Student: A loop asparagine, touched by three residues of the starting nanobody, marks this site on arylmalonate decarboxylase from Thermoplasmatales.

The target is: MIRIGLIIPANNAAIEYDLYNMPHYDMSFHFTRMRSTGGCEPRDVKQFKRDLNNAFKMLEWSDIIVYGRTYGTHKNMDSIIEILKNPIIPEIAVKNFLNDNNYRSVFIGTPYIYERAKKESEFFNDYNVTGFFYMNKIYGIDISNTKPDEILSMLDENSDKIKDADAIYIACTALSTSNILNRIRDEFNRPVISENSAILYGIERALDININIPGL

The starting nanobody is: QVQLQESGGGLVQPGGSLRLSCAASGFTFSTYMMSWVRQAPGEGREWVSAINPIGNNTYYADSVKGRFTIARDNVKNTLYLLMDSLKSDDTAVYYCARSPAYSDKLELFSIWGQGTQVTVSS

Modelled complex:
């Protein structure tokens, strides 16, 4: 049994379902929740680091640690990596997926408000981001309640921009996609990776195992 | 073909220094955590040191802390172990390995080199 320790947002009501709904073989997932203190980045970095270290201590018996949130990743990535001792980080796993396959362009779907979706797009500025969508959801429970048809409709509305992309990336660990990843891949003839399937991709790379990850 | 090839081992006197190299090929070296692991005669494998993908976080077993330095060159796809103040206890075959995130759990390591012998003897 391989034990995966995950640090996740307090109000994420989807990631447990999503990870267990995909192939996970002899893996068990163990979750510790952390609150945000406002915004996308901590204001009190020292307190953030203390809170992160405490969360790590609760999961340090894990074989692999996952930082399953975007909070702090754009300005405090180095601290997250140092404190958690090189964890899997979904946004980095997405970049590794793109690079491993020589994918140079990506279409990005997000549940966020526009300003946050744009910041996520800018995090991928090393690639040709062919477009992105946003769904104006703020709270983790509202994102977690997103129906698959809402996601599919947003993708259909952006089919021209998706045709220009090597791959589709669907952001946010609170957005459940496990049930539709294969359908998206087949409909658009493009690989699709979510932050939750990127966690599995990161584990696959780290352990050199073959997880039959949907959408890829 | 994923490959790791160690070099730089040899015979050295106590207190001496040695630099090990590990050439990596067949994968995107700069995106993987890398480790050095050693195996003394008649013993099991012992994790020695690890370095994160971009090279700015390093980790050491207590037995080598302060004497060994791990480094990487992501342009040349090469991992290094600089060993100073060598002791007879450091005599072992040294392996380069691709390792998961942080780990001294060697059963999780997937890709290993063939090893290079280091002998510390007067």
């Amino acid at each position: 049994m391989i034990r995966i320790g995950l640090i996740i947002p307090a109000n994420n009501a989807a990631i447990e379902y999503d990870l267990y709904n995909m192939p996970h073989y002899d893996m068990s997932f163990h979750f510790t929740r952390m609150r945000s203190t406002g915004g996308c980045e901590p204001r009190d970095v020292k307190q953030f680091k203390r809170d992160l270290n405490n969360a790590f201590k609760m999961l340090e018996w894990s074989d692999i640690i996952v930082y399953g949130r975007t909070y702090g990743t754009h300005k405090n990535m180095d601290s997250i990596i140092e404190i958690l001792k090189n964890p899997i980080i979904p946004e980095i796993a997405v970049k590794n997926f793109l690079n491993d396959n020589n994918y140079r362009s990506v279409f990005i779907g997000t549940p966020y408000i526009y300003e946050r979706a744009k910041k996520e797009s800018e995090f991928f500025n090393d690639y040709n981001v062919t477009g992105f969508f946003y769904m104006n959801k703020i709270y983790g429970i509202d994102i977690s309640n997103t129906k698959p048809d809402e996601i599919l409709s947003m993708l259909d509305e952006n089919s021209d921009k998706i045709k220009d992309a090597d791959a589709i990336y669907i952001a946010c660990t609170a957005l459940s996609t496990s049930n539709i990843l294969n359908r998206i891949r087949d409909e658009f003839n493009r690989p699709v990776i979510s932050e939750n399937s990127a966690i599995l991709y990161g584990i696959e790379r780290a352990l050199d195992i073959n997880i039959n990850i949907p959408g890829l | 073909q994923v490959q790791l090839q160690e070099s730089g081992g040899g015979l050295v006197q106590p207190g001496g220094s040695l630099r090990l190299s590990c050439a990596a090929s067949g994968f995107t070296f700069s995106t993987y955590m890398m480790s050095w692991v050693r195996q003394a005669p008649g013993e099991g494998r012992e994790w020695v040191s690890a370095i994160n993908p971009i090279g700015n976080n390093t980790y050491y077993a207590d037995s080598v802390k302060g004497r060994f330095t791990i480094a990487r060159d992501n342009v040349k796809n090469t991992l290094y172990l600089l060993m100073d103040s060598l002791k007879s206890d450091d005599t072992a075959v040294y392996y380069c390995a691709r390792s998961p995130a942080y780990s001294d759990k060697l059963e999780l390591f997937s890709i290993w080199g063939q090893g290079t012998q280091v002998t510390v003897s007067s």

How should I read the comparisons?

Tutor: Every structure and every verdict on binding is computed, not measured. Each variant is made from, and compared with, the best design so far, called the template. Numbering runs sequentially along each chain, with no antibody scheme.

Student: What does Y59K in the binder's CDR2 do?

Tutor: Predicted binding is far weaker. Tyr59 rests against the target's Lys85, whereas the lysine variant cannot be placed reliably. Trading an aromatic ring for a positive charge beside another lysine plausibly costs packing and adds repulsion. The starting design remains the template.

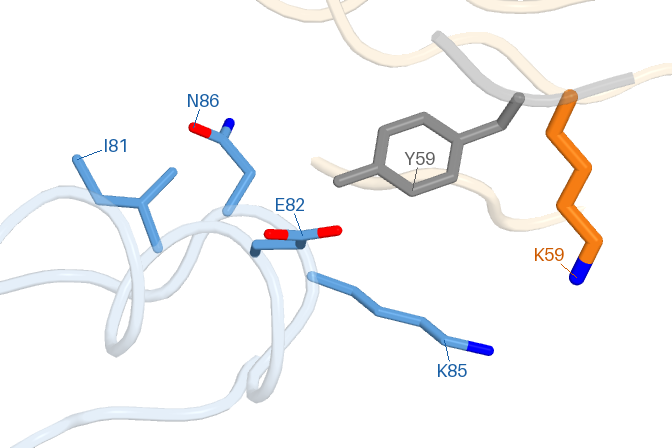
Y59K beside target Ile81, Glu82, Lys85 and Asn86, with the old side chain gray, the new one orange and target residues blue. Dashes in these pictures mark polar contacts in a single prediction; the text counts only contacts that most of the models share.

Student: What about G55T and Y59W in CDR2, with P100G in CDR3?

Tutor: Predicted binding is stronger, and this becomes the template. Thr55 meets the target's Met77, Asp78 and Ile81, where glycine has no consistent contact. Trp59 keeps target Lys85 and adds Ile81, while Gly100 gives up most of proline's packing on target Ala206 and Leu207. The binder's Asn52 and Ile54 also gain packing. Better coverage of the target's hydrophobic side chains may explain the gain, though no single substitution can take the credit here.

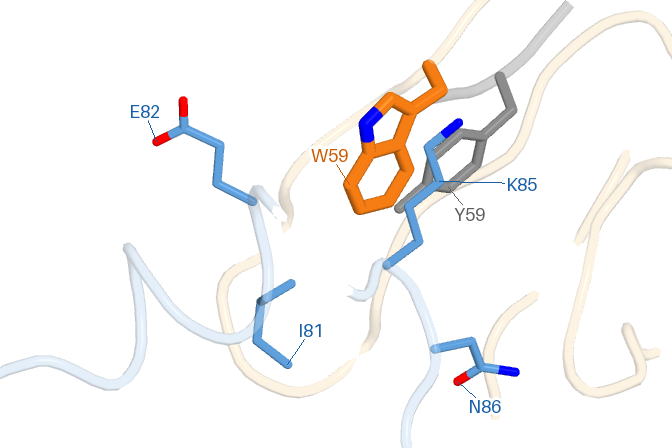
Y59W with target Ile81, Glu82, Lys85 and Asn86.

Student: How does Y32D in CDR1 fare?

Tutor: It makes predicted binding much weaker and is dropped. Tyr32 lies against the target's Arg205, and with aspartate no dependable pose emerges. An acid might seem a natural partner for arginine, but the ring's reach and broad face probably matter more.

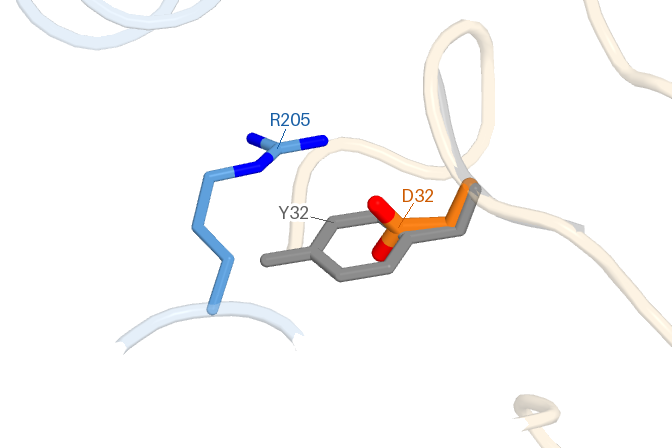
Y32D near target Arg205, with the variant overlaid on the template's pose.

Student: And P53D and N57R in CDR2, together with Y102W in CDR3?

Tutor: These give stronger predicted binding, and all three carry forward. Binder position 57 trades packing on the target's Ile81 for a salt bridge with Glu82, a plausible source of the gain. Position 53 has no stable contact either way. Tyr102 touches target Phe56, Asp63 and Ile65, while Trp102 here lies against Lys85, a shift that does not obviously explain an improvement.

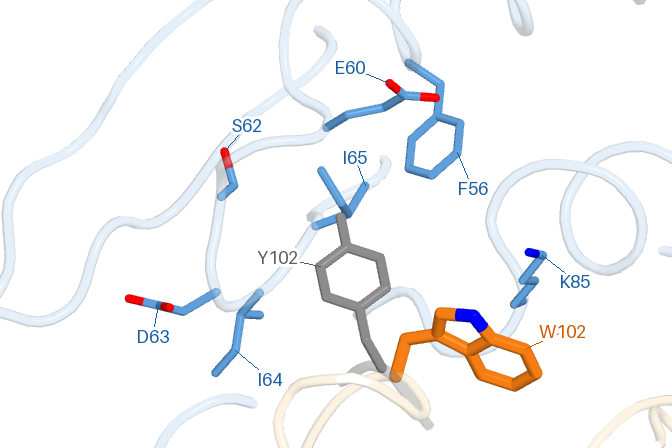
Y102W among target residues including Phe56, Asp63, Ile65 and Lys85.

Student: What happens with M33Q in CDR1?

Tutor: Predicted binding is about the same, so the template keeps methionine. Both side chains lean on the target's Asn86, suggesting that either neutral, flexible chain can fill this space. A new hydrogen bond from the binder's Ala101 backbone to Asn86 brings no clear net benefit.

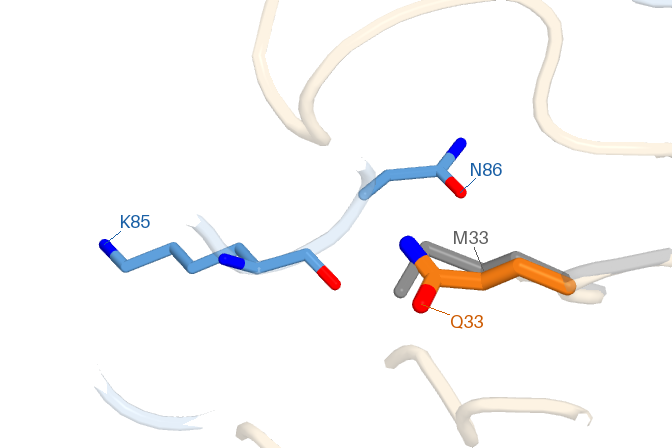
M33Q with target Lys85 and Asn86.

Student: What does T55G do in CDR2?

Tutor: Predicted binding becomes far weaker, so Thr55 stays. Glycine loses threonine's contacts with the target's Met77 and Ile81. The binder's Asn52 also lets go of target Ile81 and the Lys85 backbone, and binder Ile54 leaves Met77. Threonine thus appears both to cover a hydrophobic patch and to hold its neighbours in position.

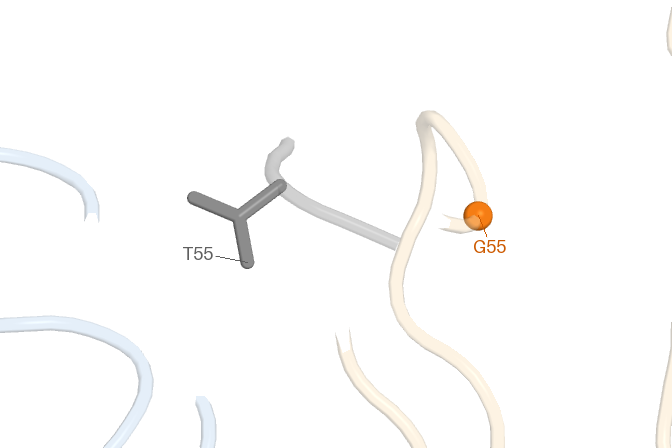
T55G, with the earlier binder overlaid on the new pose and no target residue near enough to draw.

Student: How about N52H, R57S and G100P together?

Tutor: The combination has weaker predicted binding and is set aside. His52 hydrogen bonds to the target's Asn86 instead of the Lys85 backbone, and Ser57 offers Glu82 a hydrogen bond in place of a salt bridge. Pro100 engages target Asn86 and Ala206, but the binder's Lys105 loses its salt bridge to target Asp63. The lost charge pairs may outweigh the new contacts.

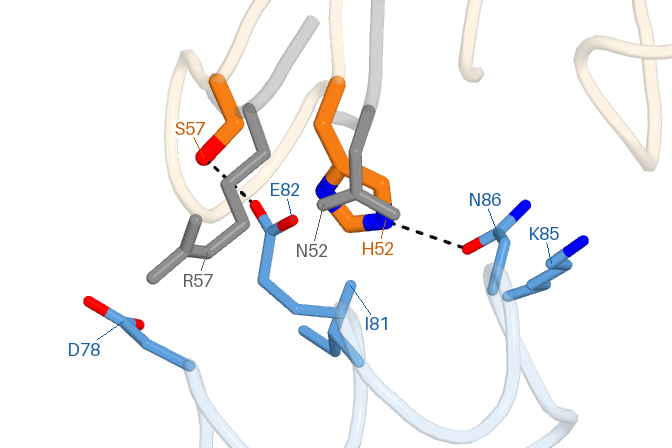
N52H and R57S with target Asp78, Ile81, Glu82, Lys85 and Asn86.

Student: What comes of M33E, T55S and R57H?

Tutor: Much weaker predicted binding, leaving the template unchanged. With no trustworthy pose, only the old contacts offer clues. Glutamate puts a charge beside the target's Asn86, serine lacks threonine's methyl group near Met77 and Ile81, and histidine is a poor salt-bridge partner for Glu82. Any of these could contribute.

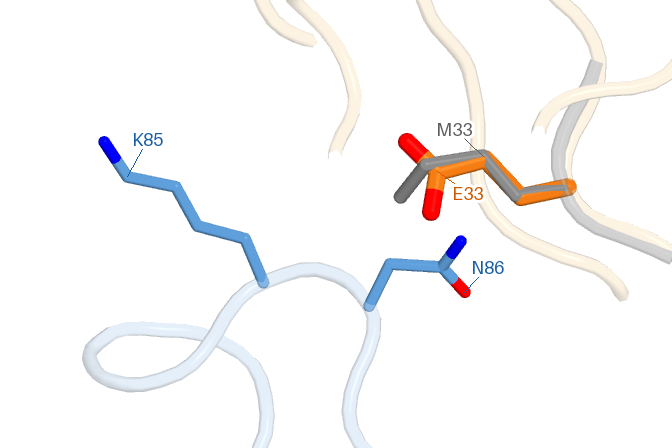
M33E near target Lys85 and Asn86, with the variant overlaid on the template's pose.

Student: And G100I alone, in CDR3?

Tutor: Predicted binding is weaker, and glycine stays. Gly100 only grazes the target's Ile64, Asn86 and Ala206, while isoleucine settles against Ile64 and Ala206, so the contacts do not explain the loss. Perhaps the loop needs glycine's small size or backbone freedom.

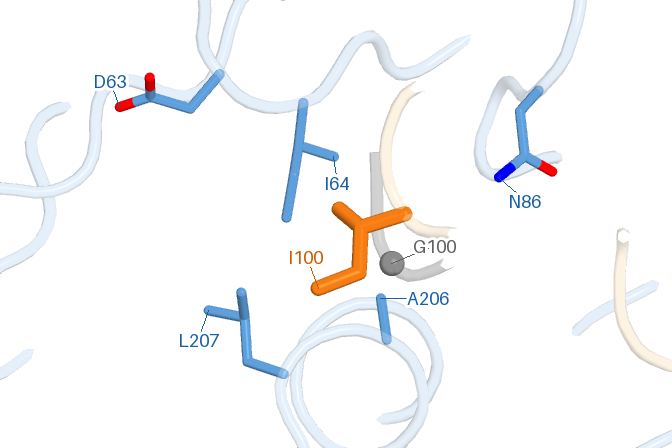
G100I with target Asp63, Ile64, Asn86, Ala206 and Leu207.

Student: What about T28I in CDR1, with R98G and I111V in CDR3?

Tutor: This variant is far weaker in predicted binding and is not kept. In the template, Thr28 hydrogen bonds to the target's Asp100, Arg98 forms a salt bridge with target Asp208, and Ile111 just brushes that same residue. The variant's placement is uncertain, but neither Ile28 nor Gly98 can supply those polar side-chain interactions, which may explain the drop.

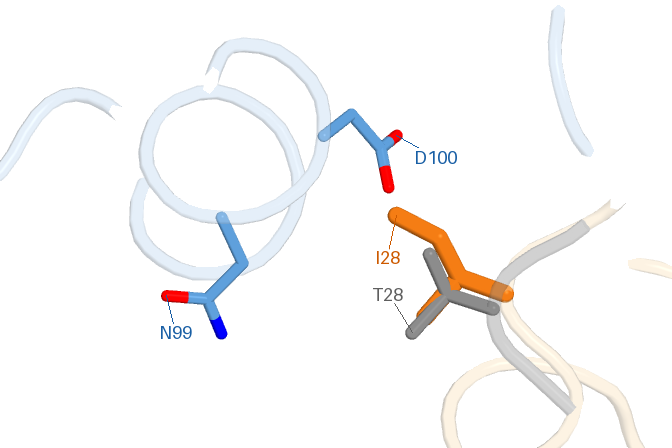
T28I near target Asn99 and Asp100, with the variant overlaid on the template's pose.

Student: How does A101G in CDR3 turn out?

Tutor: It makes predicted binding stronger and joins the template. Ala101 scarcely reaches the target's Asp63 and Asn86, whereas Gly101 forms a backbone hydrogen bond to Asn86. Next door, the binder's Trp102 gains packing on target Glu60 and hydrogen bonds to the backbones of Ser62 and Asp63. Removing a methyl group seems to let the loop sit closer.

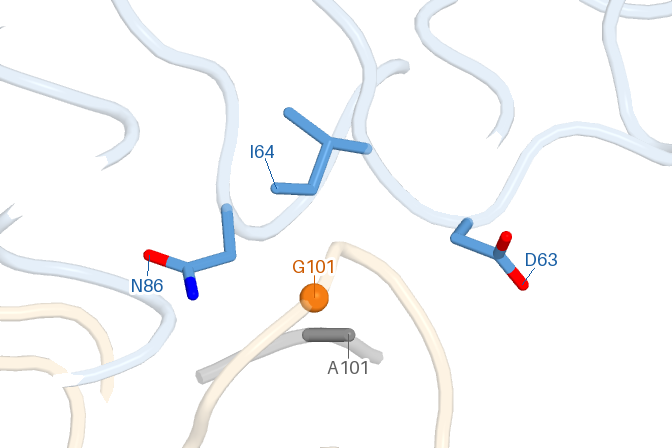
A101G with target Asp63, Ile64 and Asn86.

Student: What do M33E, W59Y and G100P do together?

Tutor: They leave predicted binding far weaker, so the template stands. No convincing pose is found. The substitutions alter Met33 against the target's Asn86, shrink the ring covering target Ile81 and Lys85, and stiffen CDR3. Tyr59 and Pro100 both occur in the starting design, and both Glu33 variants fare badly, so glutamate is a suspect, though it is not tested alone.

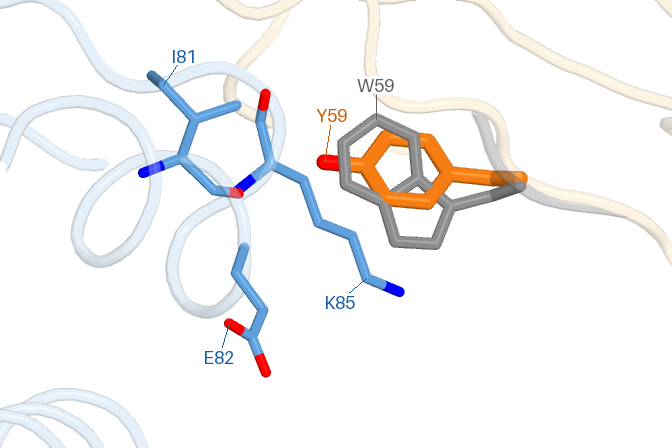
W59Y near target Ile81, Glu82 and Lys85, with the variant overlaid on the template's pose.

Student: And R57N, G101A and W102Y?

Tutor: Predicted binding is much weaker, and none is retained. Asn57 reduces the salt bridge with the target's Glu82 to a hydrogen bond. Ala101 touches target Ile64 but loses the bond to Asn86. Tyr102 lies on target Lys85, away from tryptophan's seat among Phe56, Glu60, Ile64 and Ile65 and its bonds to the target backbone. These losses probably add up.

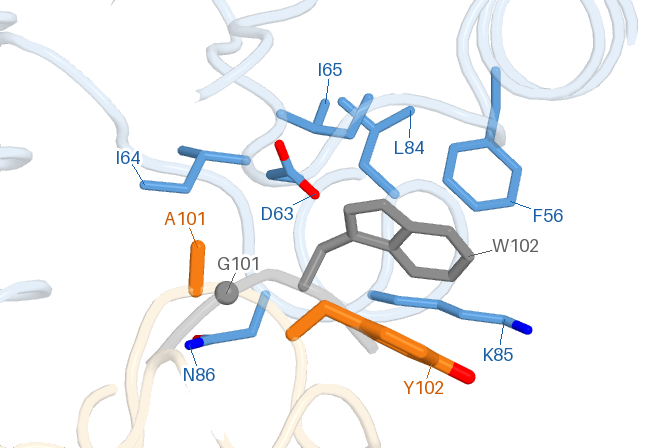
W102Y and G101A among target residues including Phe56, Ile64, Ile65, Lys85 and Asn86.

Student: What follows from G100T, G101K and S110A, all in CDR3?

Tutor: Far weaker predicted binding, so the template holds. Thr100 gains packing on the target's Ala206, but Lys101 loses the backbone bond to Asn86, and Ala110 only skims Asp208, where serine packs. In CDR2, the binder's Ile54 leaves target Met77 and Thr55 leaves Ile81. Replacing the glycines may disturb the fit across both loops.

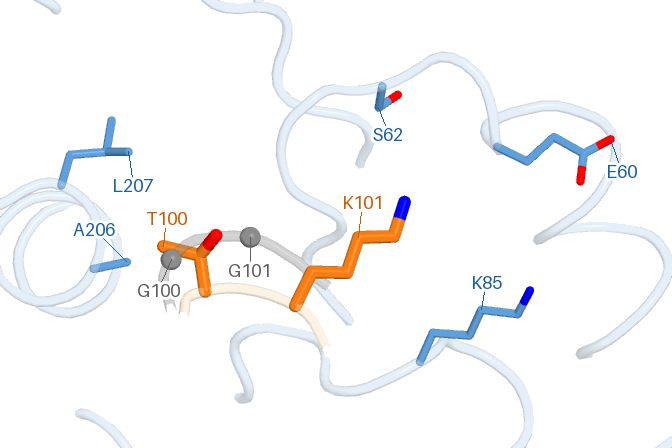
G101K and G100T with target Glu60, Ser62, Lys85, Ala206 and Leu207, the earlier binder overlaid on the new pose.

Student: How about T31I, I54N and L108R, one in each CDR?

Tutor: Predicted binding is far weaker, and the variant, which has no reliable pose, is discarded. Thr31 hydrogen bonds to the target's Arg205, Ile54 rests on target Met77 and Ile92, and Leu108 lies against target Asp63 and Leu207. Losing a hydroxyl and making hydrophobic side chains polar could each hurt, even though arginine might in principle pair with Asp63.

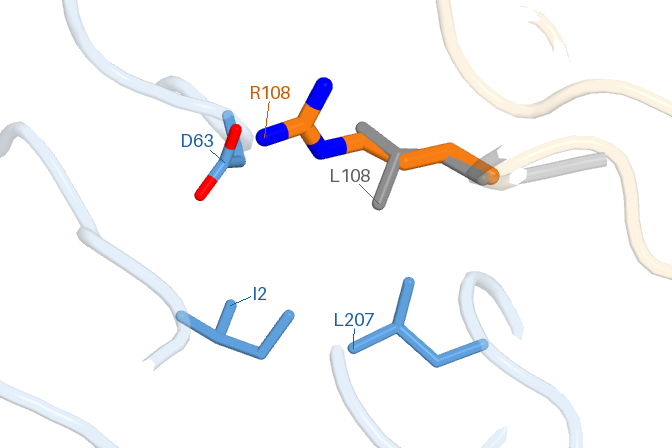
L108R near target Ile2, Asp63 and Leu207, with the variant overlaid on the template's pose.

Student: Which design comes out best overall?

Tutor: The one carrying P53D, G55T, N57R, Y59W, P100G, A101G and Y102W. Its predicted binding is far stronger than the starting design's, and its interface is modelled with confidence.

Its sequence is: QVQLQESGGGLVQPGGSLRLSCAASGFTFSTYMMSWVRQAPGEGREWVSAINDITNRTWYADSVKGRFTIARDNVKNTLYLLMDSLKSDDTAVYYCARSGGWSDKLELFSIWGQGTQVTVSS

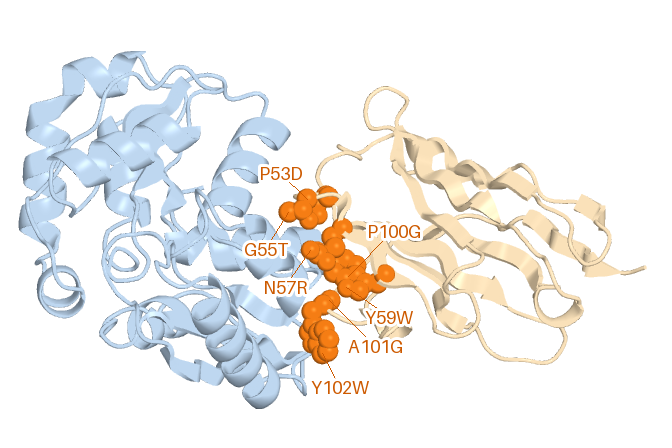
The whole final complex, with the target pale blue, the binder pale orange and side chains that differ from the start as orange spheres.

Student: So what does this target want from a binder?

Tutor: The predictions favor a CDR2 that covers the target's Met77, Ile81, Lys85 and Ile92 with hydrophobic Ile54, compact Thr55 and aromatic Trp59, while positive Arg57 pairs with target Glu82. In CDR3 they favor glycines at 100 and 101 beside the target's Asn86, then a large aromatic, Trp102, reaching target Phe56 and Ile65. The binder's Arg98 and Lys105 complement target Asp208 and Asp63, its Leu108 covers target Leu207, and its Thr31 and Tyr32 hold target Arg205.

Single substitutions give the clearest support at binder positions 32, 55, 59, 100 and 101; the rest relies on modelled contacts and grouped changes. The predictions argue against swapping the rings at 32 or 59 for charged side chains, stripping the side chain from 55, or enlarging 100 or 101. Position 33 accepts neutral methionine or glutamine, but glutamate there is probably best avoided.